# Side-chain replacements in a nanobody modelled against a Holliday junction resolvase

A loop tryptophan, set among aliphatic and charged side chains, marks the site studied on this Holliday junction resolvase from the TACK group of archaea. The binder was a nanobody, and both chains are numbered sequentially. All structures and binding changes described here are computational predictions rather than observations.

Target sequence: MNRQYARGRAYEYKALIKLREEGWLAQRSAASHSPIDIFAGKGAQTVLIQIKSGKARVKEADRQVLREWAQAFNAKAEIWHFQKRKAISVELVFP

Starting nanobody: QVQLVESGGGLVQPGGSLRLSCAASGFTFSDYDMYWVRQAPGKGPEWLSHMSYDGDPPKYTDSVKGRFTISRDNAKNTLYLQMNSLKPDDTAVYYCVAHYPFRTALDYWGQGTQVTVSS

Backbone model:
């Protein structure tokens, strides 16, 4: 198993816990190669989330893919950044 | 009540410069990530630039890198966008966006300011 893949799975579970604590219904995407790691809903709002770990840069092309998905779902898009021993940082991507 | 009020837009010739300002009130400005977003007629929003609350280096989309400079003054609760070497393709409504980076879906938008780059 790829170490980056296993770490990404652990961060996805941490994100689910945080979302549920904030009152969102949330679920992991099971699809490989999907740009969306988590789908979340609360009231009339939908948020599509990509999880990133470490200091790896997110390319603008990757952000554009997220925006296309969010637009199709009438949703917001966010990137959640995880770094060792730091609070989760949420980056707004769309609308 | 949260407010973000953009100003400094207008008509400018290609190659010219403009400086946009965004005055913020109603929240703790220094806790928020700040963004500039533009929307051209008939197009979706384009996220241009981003400054994190904690002083990390600003980020820019490729189309404005080297021409636009984002900055913020936390003492004045104001975000800025210096736009140089303007092109007709930069014509759009420019929005200031404040986003709280420790909660899902907590963001505020200004009303926008029009920038028109035309001969």
């Amino acid at each position: 198993m790829n170490r980056q893949y296993a770490r990404g799975r652990a961060y996805e579970y941490k994100a689910l816990i945080k979302l549920r604590e904030e009152g969102w219904l949330a679920q992991r995407s099971a699809a490989s190669h999907s740009p969306i790691d988590i789908f979340a809903g609360k009231g009339a709002q939908t948020v599509l989330i990509q999880i990133k770990s470490g200091k790896a840069r997110v390319k603008e092309a990757d952000r554009q893919v997220l925006r296309e998905w969010a637009q199709a779902f009438n949703a917001k898009a966010e990137i959640w950044h995880f770094q060792k021993r730091k609070a989760i940082s949420v980056e707004l991507v769309f609308p | 009540q949260v407010q973000l009020v953009e100003s400094g837009g207008g008509l400018v010739q290609p190659g010219g410069s403009l400086r946009l300002s965004c005055a913020a009130s109603g929240f703790t400005f220094s806790d928020y990530d700040m963004y500039w977003v533009r929307q051209a007629p008939g197009k979706g929003p384009e996220w241009l630039s981003h400054m994190s609350y904690d002083g990390d280096p600003p980020k820019y989309t490729d189309s404005v890198k080297g021409r636009f400079t984002i900055s913020r003054d936390n003492a004045k609760n104001t975000l800025y966008l210096q736009m140089n070497s303007l092109k007709p393709d930069d014509t759009a409504v420019y929005y200031c966006v404040a986003h709280y980076p420790f909660r899902t879906a907590l963001d505020y938008w200004g009303q926008g300011t029009q920038v028109t780059v035309s001969s």

In the starting model, the nanobody's CDR3 lay against target L19, W24 and W80 and formed hydrogen bonds to the backbone of V90. Binder Y35 and W47 contacted the target's C-terminal stretch around L92. Each step was made on the current lead, the best design up to that point, and compared with it.

## Step 1: K59R and D107E

With K59R and D107E, predicted binding was improved. In CDR2, K59 had made no stable contact, whereas arginine formed a salt bridge with target E91 and lay against the like-charged R63. In CDR3, E107 retained the aspartate's salt bridge to target K76 and its contact with L92, while approaching the acidic E78. The added bridge plausibly helped, although the replacements were not separated. This variant became the current lead.

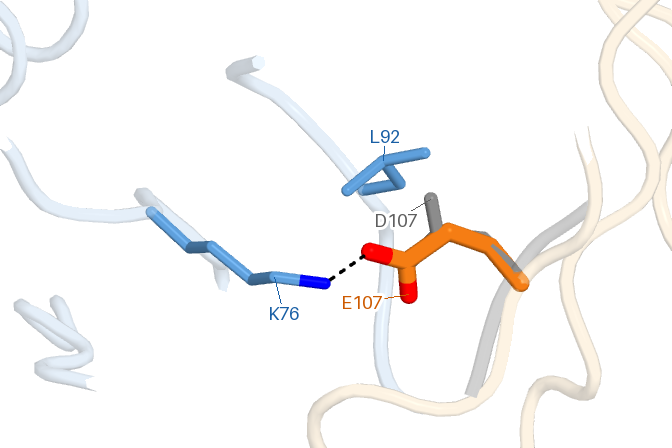
D107E beside target K76 and L92, with the old side chain gray, the new one orange and target residues blue. The close-ups each come from a single predicted structure, whose polar contacts are dashed; only those that persist from model to model count as bonds in the text.

## Step 2: A105M

A105M gave a poorer predicted binder and was dropped. The CDR3 alanine had touched target W24 and K76, with its backbone hydrogen-bonded to E78. Methionine preserved these contacts and also reached Q45 and V47. The extra packing brought no benefit, perhaps because the space suits a small residue.

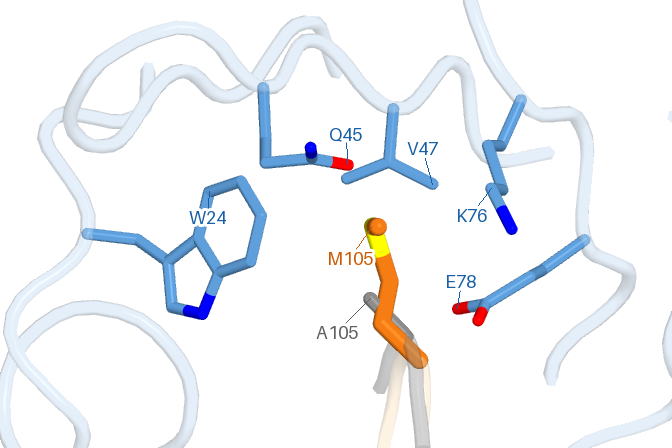
A105M with target W24, Q45, V47, K76 and E78.

## Step 3: F102D

F102D sharply reduced predicted binding, and no reliable complex was obtained. The CDR3 phenylalanine had rested on target A87 and hydrogen-bonded to K18 through its backbone. A short, charged aspartate would be expected to substitute poorly for that nonpolar ring.

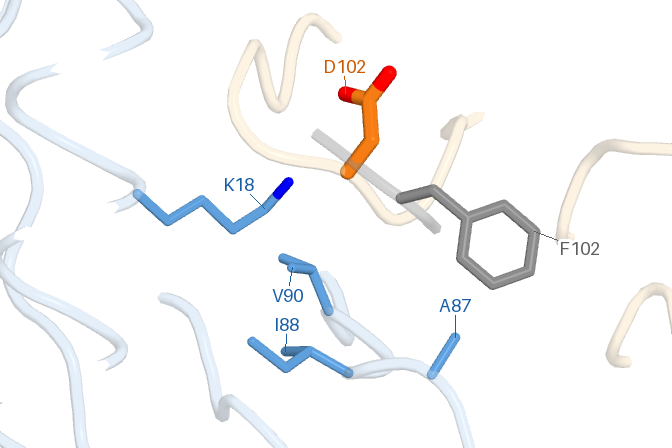
F102D overlaid on the earlier pose, near target K18, A87, I88 and V90.

## Step 4: P101L and A105K

The predicted effect of P101L with A105K was strongly negative, leaving the binding mode uncertain. Binder P101 had shared a backbone hydrogen bond with target V90. Leucine may have loosened the loop, or lysine may have crowded W24 and repelled K76, but neither explanation was tested alone.

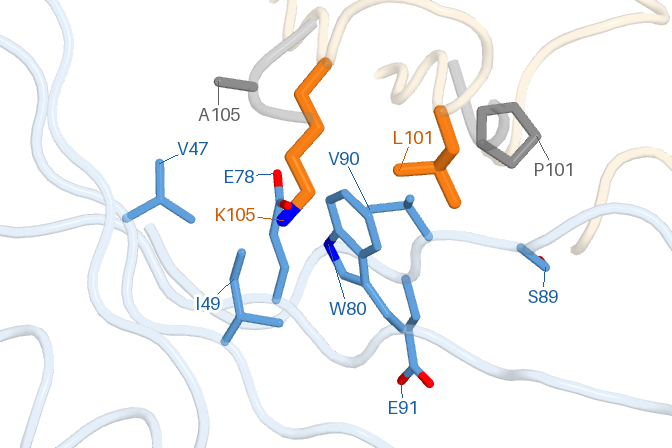
A105K and P101L overlaid on the earlier pose, near target V47, E78, W80 and V90.

## Step 5: R59K, P101S, R103S and T104V

Combining R59K, P101S, R103S and T104V produced a much poorer predicted binder that could not be placed reliably. Valine lacked the hydroxyl of T104, which had hydrogen-bonded to target E78, and the contacts with E91 and V90 were also at stake. Any relief from removing R103, near target K42, was evidently insufficient.

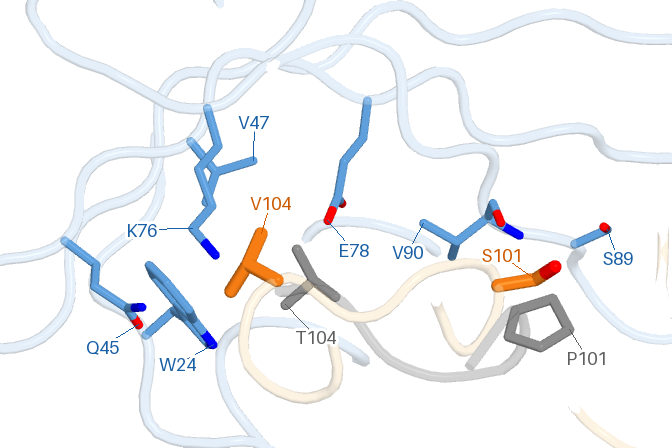
T104V and P101S overlaid on the earlier pose, near target W24, E78, S89 and V90.

## Step 6: R59K and R103G

Predicted binding fell steeply with R59K and R103G, and no dependable pose emerged. Binder R103 had shown only a potentially repulsive approach to target K42, so its contacts did not explain the loss. Added CDR3 flexibility or a weaker link from position 59 to E91 may have contributed.

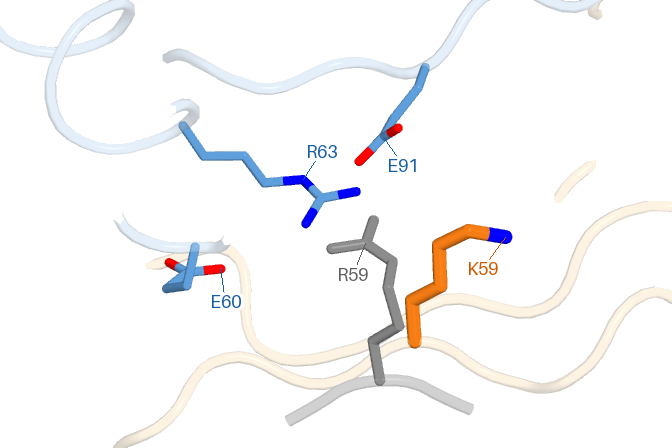
R59K with target E60, R63 and E91.

## Step 7: R59N and E107G

R59N with E107G had a large negative predicted effect, with no well-defined complex. These replacements removed the charges that had paired with target E91 and K76. Neither short, neutral residue could form a salt bridge, which probably accounted for some of the loss.

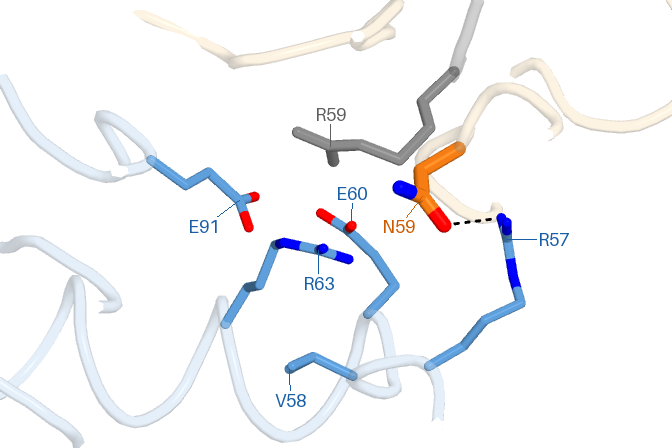
R59N with target R57, E60, R63 and E91.

## Step 8: R59F and F102L

The R59F and F102L variant was a far poorer predicted binder, and its orientation was unresolved. Phenylalanine at 59 could not pair with target E91, while leucine offered A87 a smaller, nonaromatic surface. The share due to each was unknown, and the step 1 design remained the current lead.

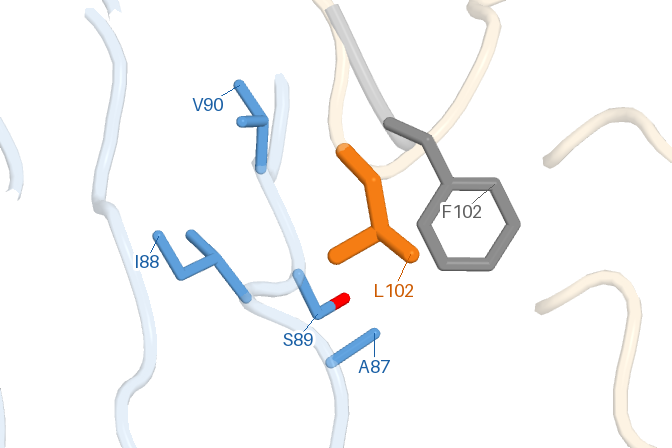
F102L overlaid on the earlier pose, near target A87, I88, S89 and V90.

## Step 9: Y35L, Y100N, P101R and T104I

Together, Y35L, Y100N, P101R and T104I greatly improved predicted binding. Isoleucine at 104 gave up the hydrogen bond to target E78 but added K18 to its packing against L19, W24 and W80, a largely nonpolar patch that should suit it. R101 kept the backbone bond to V90 and also touched S89.

In CDR1, L35 still contacted target L92 without the tyrosine's hydrogen bond to its backbone. Position 100 made no persistent contact before or after. Elsewhere, the backbone of binder A105 gained a bond to K76, and that of F102 lost its bond to K18. No single replacement could be credited, and all four entered the current lead.

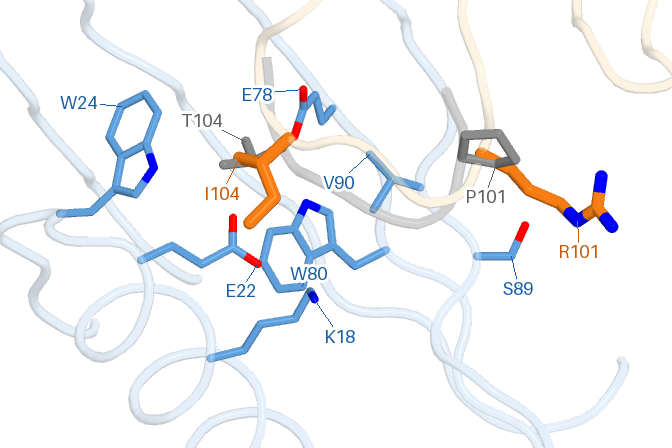
T104I and P101R with target K18, W24, E78, W80, S89 and V90.

## Step 10: L106F

L106F yielded a better predicted binder and was carried forward. Both leucine and phenylalanine only grazed target K76, so direct contact did not explain the gain. The backbone of neighbouring A105 acquired a hydrogen bond to target Q45, suggesting an indirect effect on the shape of CDR3.

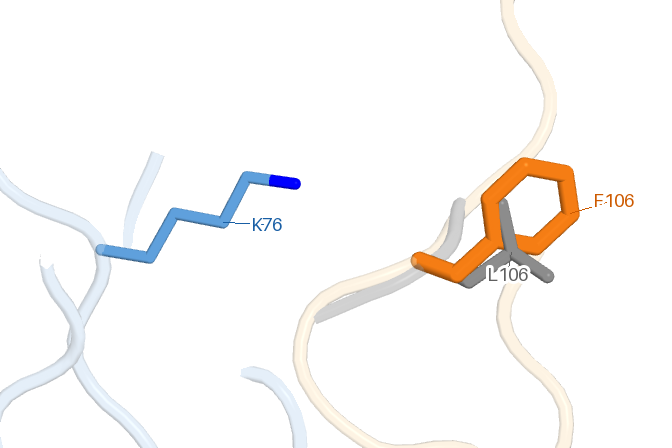
L106F beside target K76.

## Step 11: R59K, R101S, I104V and E107D

R59K, R101S, I104V and E107D together greatly reduced predicted binding, and no trustworthy pose remained. Each shortened an interface side chain, including R59, which by now bridged to both target E60 and E91. Reduced reach toward these acids, K76 or the W24 patch may have mattered, even though three replacements were conservative.

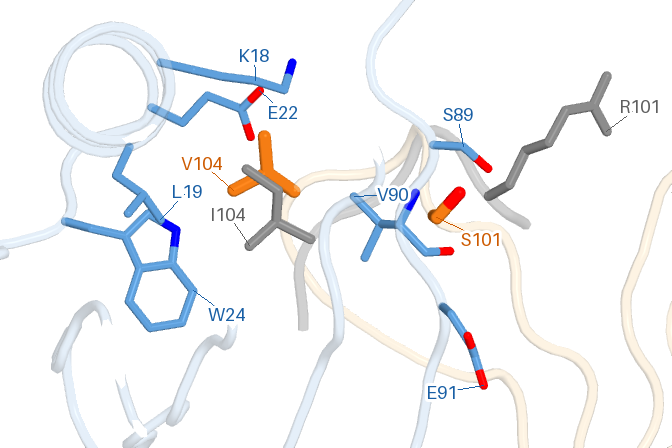
I104V and R101S overlaid on the earlier pose, near target L19, W24, S89 and V90.

## Step 12: F102W

On its own, F102W had a strongly negative predicted effect, leaving no credible binding mode. Tryptophan preserved aromatic character at the position facing target A87, but with a larger ring system. Together with F102D, this suggested a need for both the size and the nonpolar character of phenylalanine.

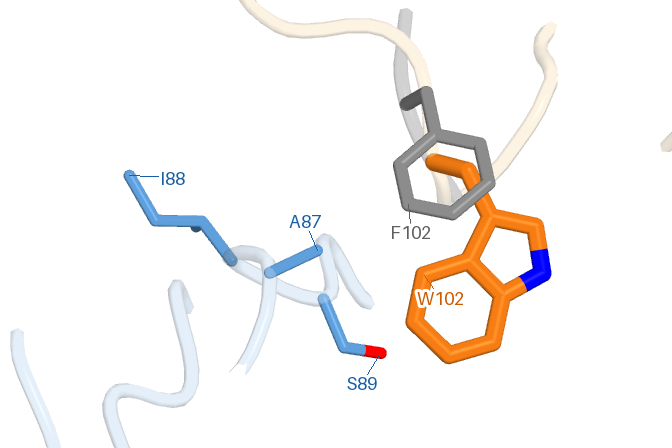
F102W with target A87, I88 and S89.

## Step 13: D56S and A105G

Predicted binding was essentially unchanged by D56S and A105G. In CDR2, serine lost the aspartate's marginal contact with target R57. Glycine lost the alanine's contact with W24 but kept the backbone hydrogen bonds to Q45, K76 and E78, suggesting that position 105 acted mainly through its backbone. Neither replacement was retained.

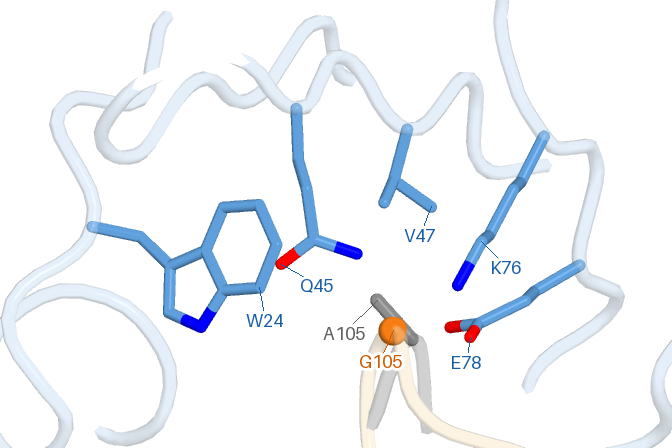
A105G with target W24, Q45, V47, K76 and E78.

## Step 14: R59K and V97A

R59K with V97A was a poorer predicted binder. Lysine touched target E60 and stayed near R63, but the salt bridges to E60 and E91 disappeared. Alanine lost only the valine's slight contact with L92. The bridges were the likelier cause, since arginine's broad guanidinium group can engage two acids more readily than lysine's amine.

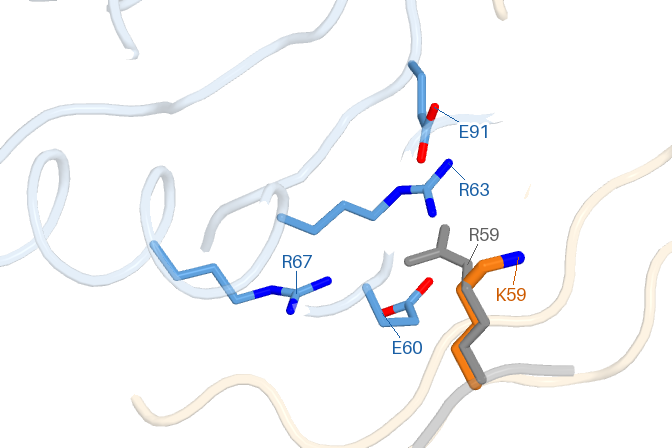
R59K with target E60, R63, R67 and E91.

## Step 15: H50Y, R59Q, F102W and I104G

Predicted binding was severely reduced by H50Y, R59Q, F102W and I104G, with no reliable placement. Binder H50 had only brushed target E91 and L92. Glutamine removed the charge facing E60 and E91, and glycine removed the side chain covering the W24 patch. F102W had already been disruptive alone, so little could be inferred about the others.

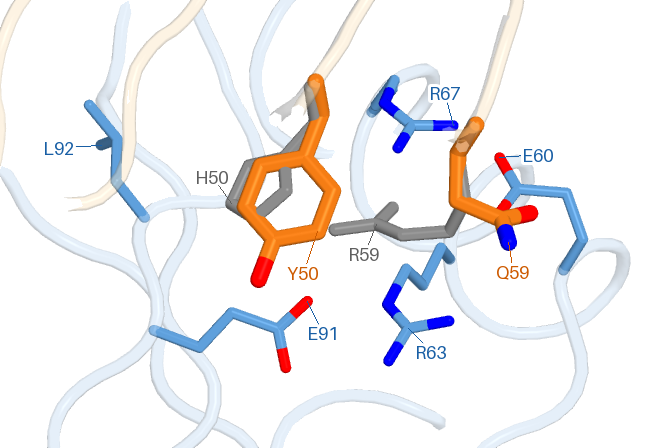
R59Q and H50Y overlaid on the earlier pose, near target E60, R63, E91 and L92.

## Step 16: E107F

E107F made the nanobody a much poorer predicted binder. The ring contacted target K76, L92 and P95, but the glutamate's salt bridge to K76 was gone. Binder A105 also lost its backbone bonds to Q45 and K76, and P45 lost contact with P95. Nonpolar packing apparently could not replace a charge pair that may also have positioned the loop.

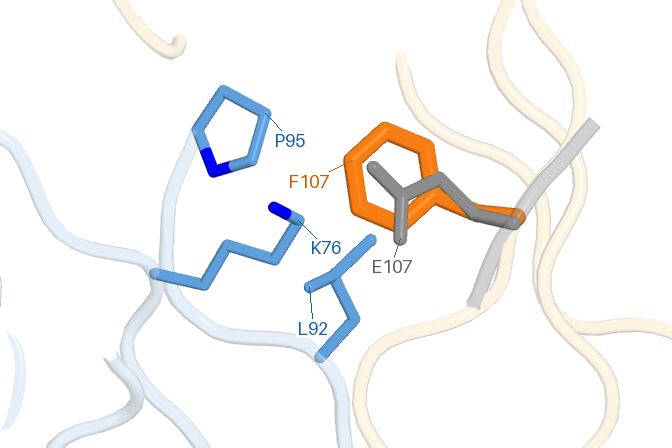
E107F with target K76, L92 and P95.

## Step 17: L35Y and R59Q

The predicted effect of L35Y with R59Q was negative. Tyrosine restored the hydrogen bond to the backbone of target L92, but glutamine formed no salt bridges and only skimmed E60. Binder W47 also lost contact with P95. The recovered bond apparently did not offset these losses.

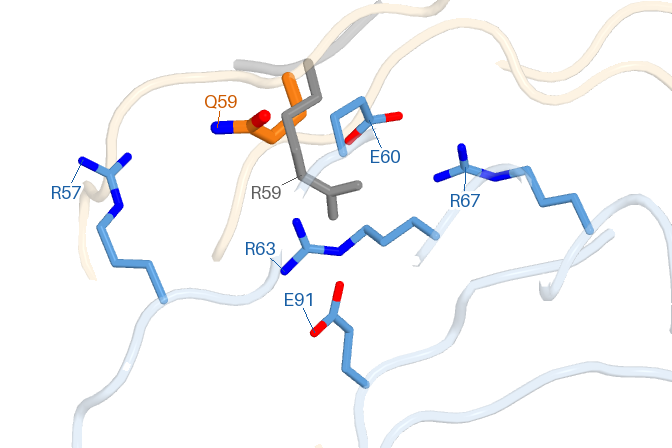
R59Q with target R57, E60, R63, R67 and E91.

## Step 18: L35M and R59F

L35M and R59F markedly reduced predicted binding. The nanobody shifted on the target, and neither new residue held a stable contact, so the packing on L92 and the bridges to E60 and E91 were lost. Binder W47 left P95, and A105 lost its bond to K76. Either replacement could have prompted the shift, and neither was kept.

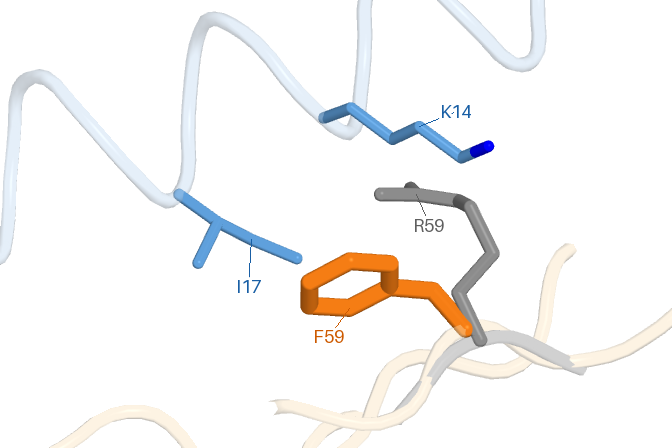
R59F with the earlier binder overlaid on the new pose, near target K14 and I17.

## The final design

The step 10 design was the best overall, with a confidently modelled interface and far better predicted binding than the starting nanobody. It carried Y35L, K59R, Y100N, P101R, T104I, L106F and D107E.

Final nanobody: QVQLVESGGGLVQPGGSLRLSCAASGFTFSDYDMLWVRQAPGKGPEWLSHMSYDGDPPRYTDSVKGRFTISRDNAKNTLYLQMNSLKPDDTAVYYCVAHNRFRIAFEYWGQGTQVTVSS

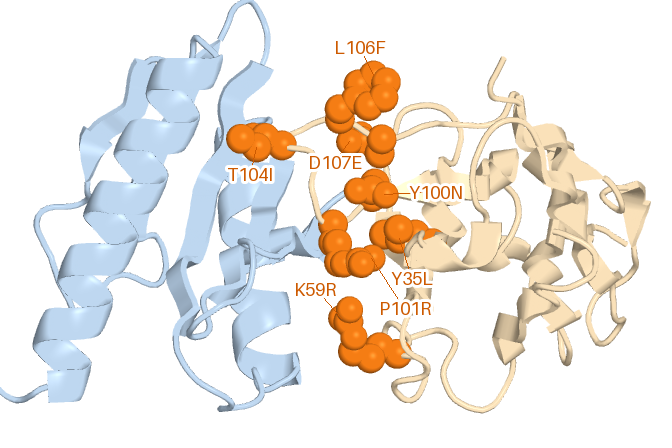
The final complex, with the target pale blue, the binder pale orange and side chains that differ from the start as orange spheres.

## What the target wants from a binder

The predictions favored nonpolar packing supported by backbone hydrogen bonds and two charged anchors. The anchors were arginine at binder position 59, bridging target E60 and E91, and glutamate at 107, bridging K76. Every variant that replaced either residue fared worse, although only E107F did so in isolation.

In CDR3, the preferred arrangement placed isoleucine at 104 against target L19, W24 and W80, and phenylalanine at 102 against A87. A small residue at 105 offered its backbone to Q45, K76 and E78, while the backbone of R101 paired with V90. Phenylalanine at 106 appeared to help indirectly. Binder L35 and H99 covered target L92, and framework P45, W47 and W109 met P95. The evidence for L35, R101 and I104 came only from combined replacements.

The predictions argued against aspartate or tryptophan at 102, long side chains at 105, lysine or neutral residues at 59, and exchanging the acid at 107 for an aromatic ring.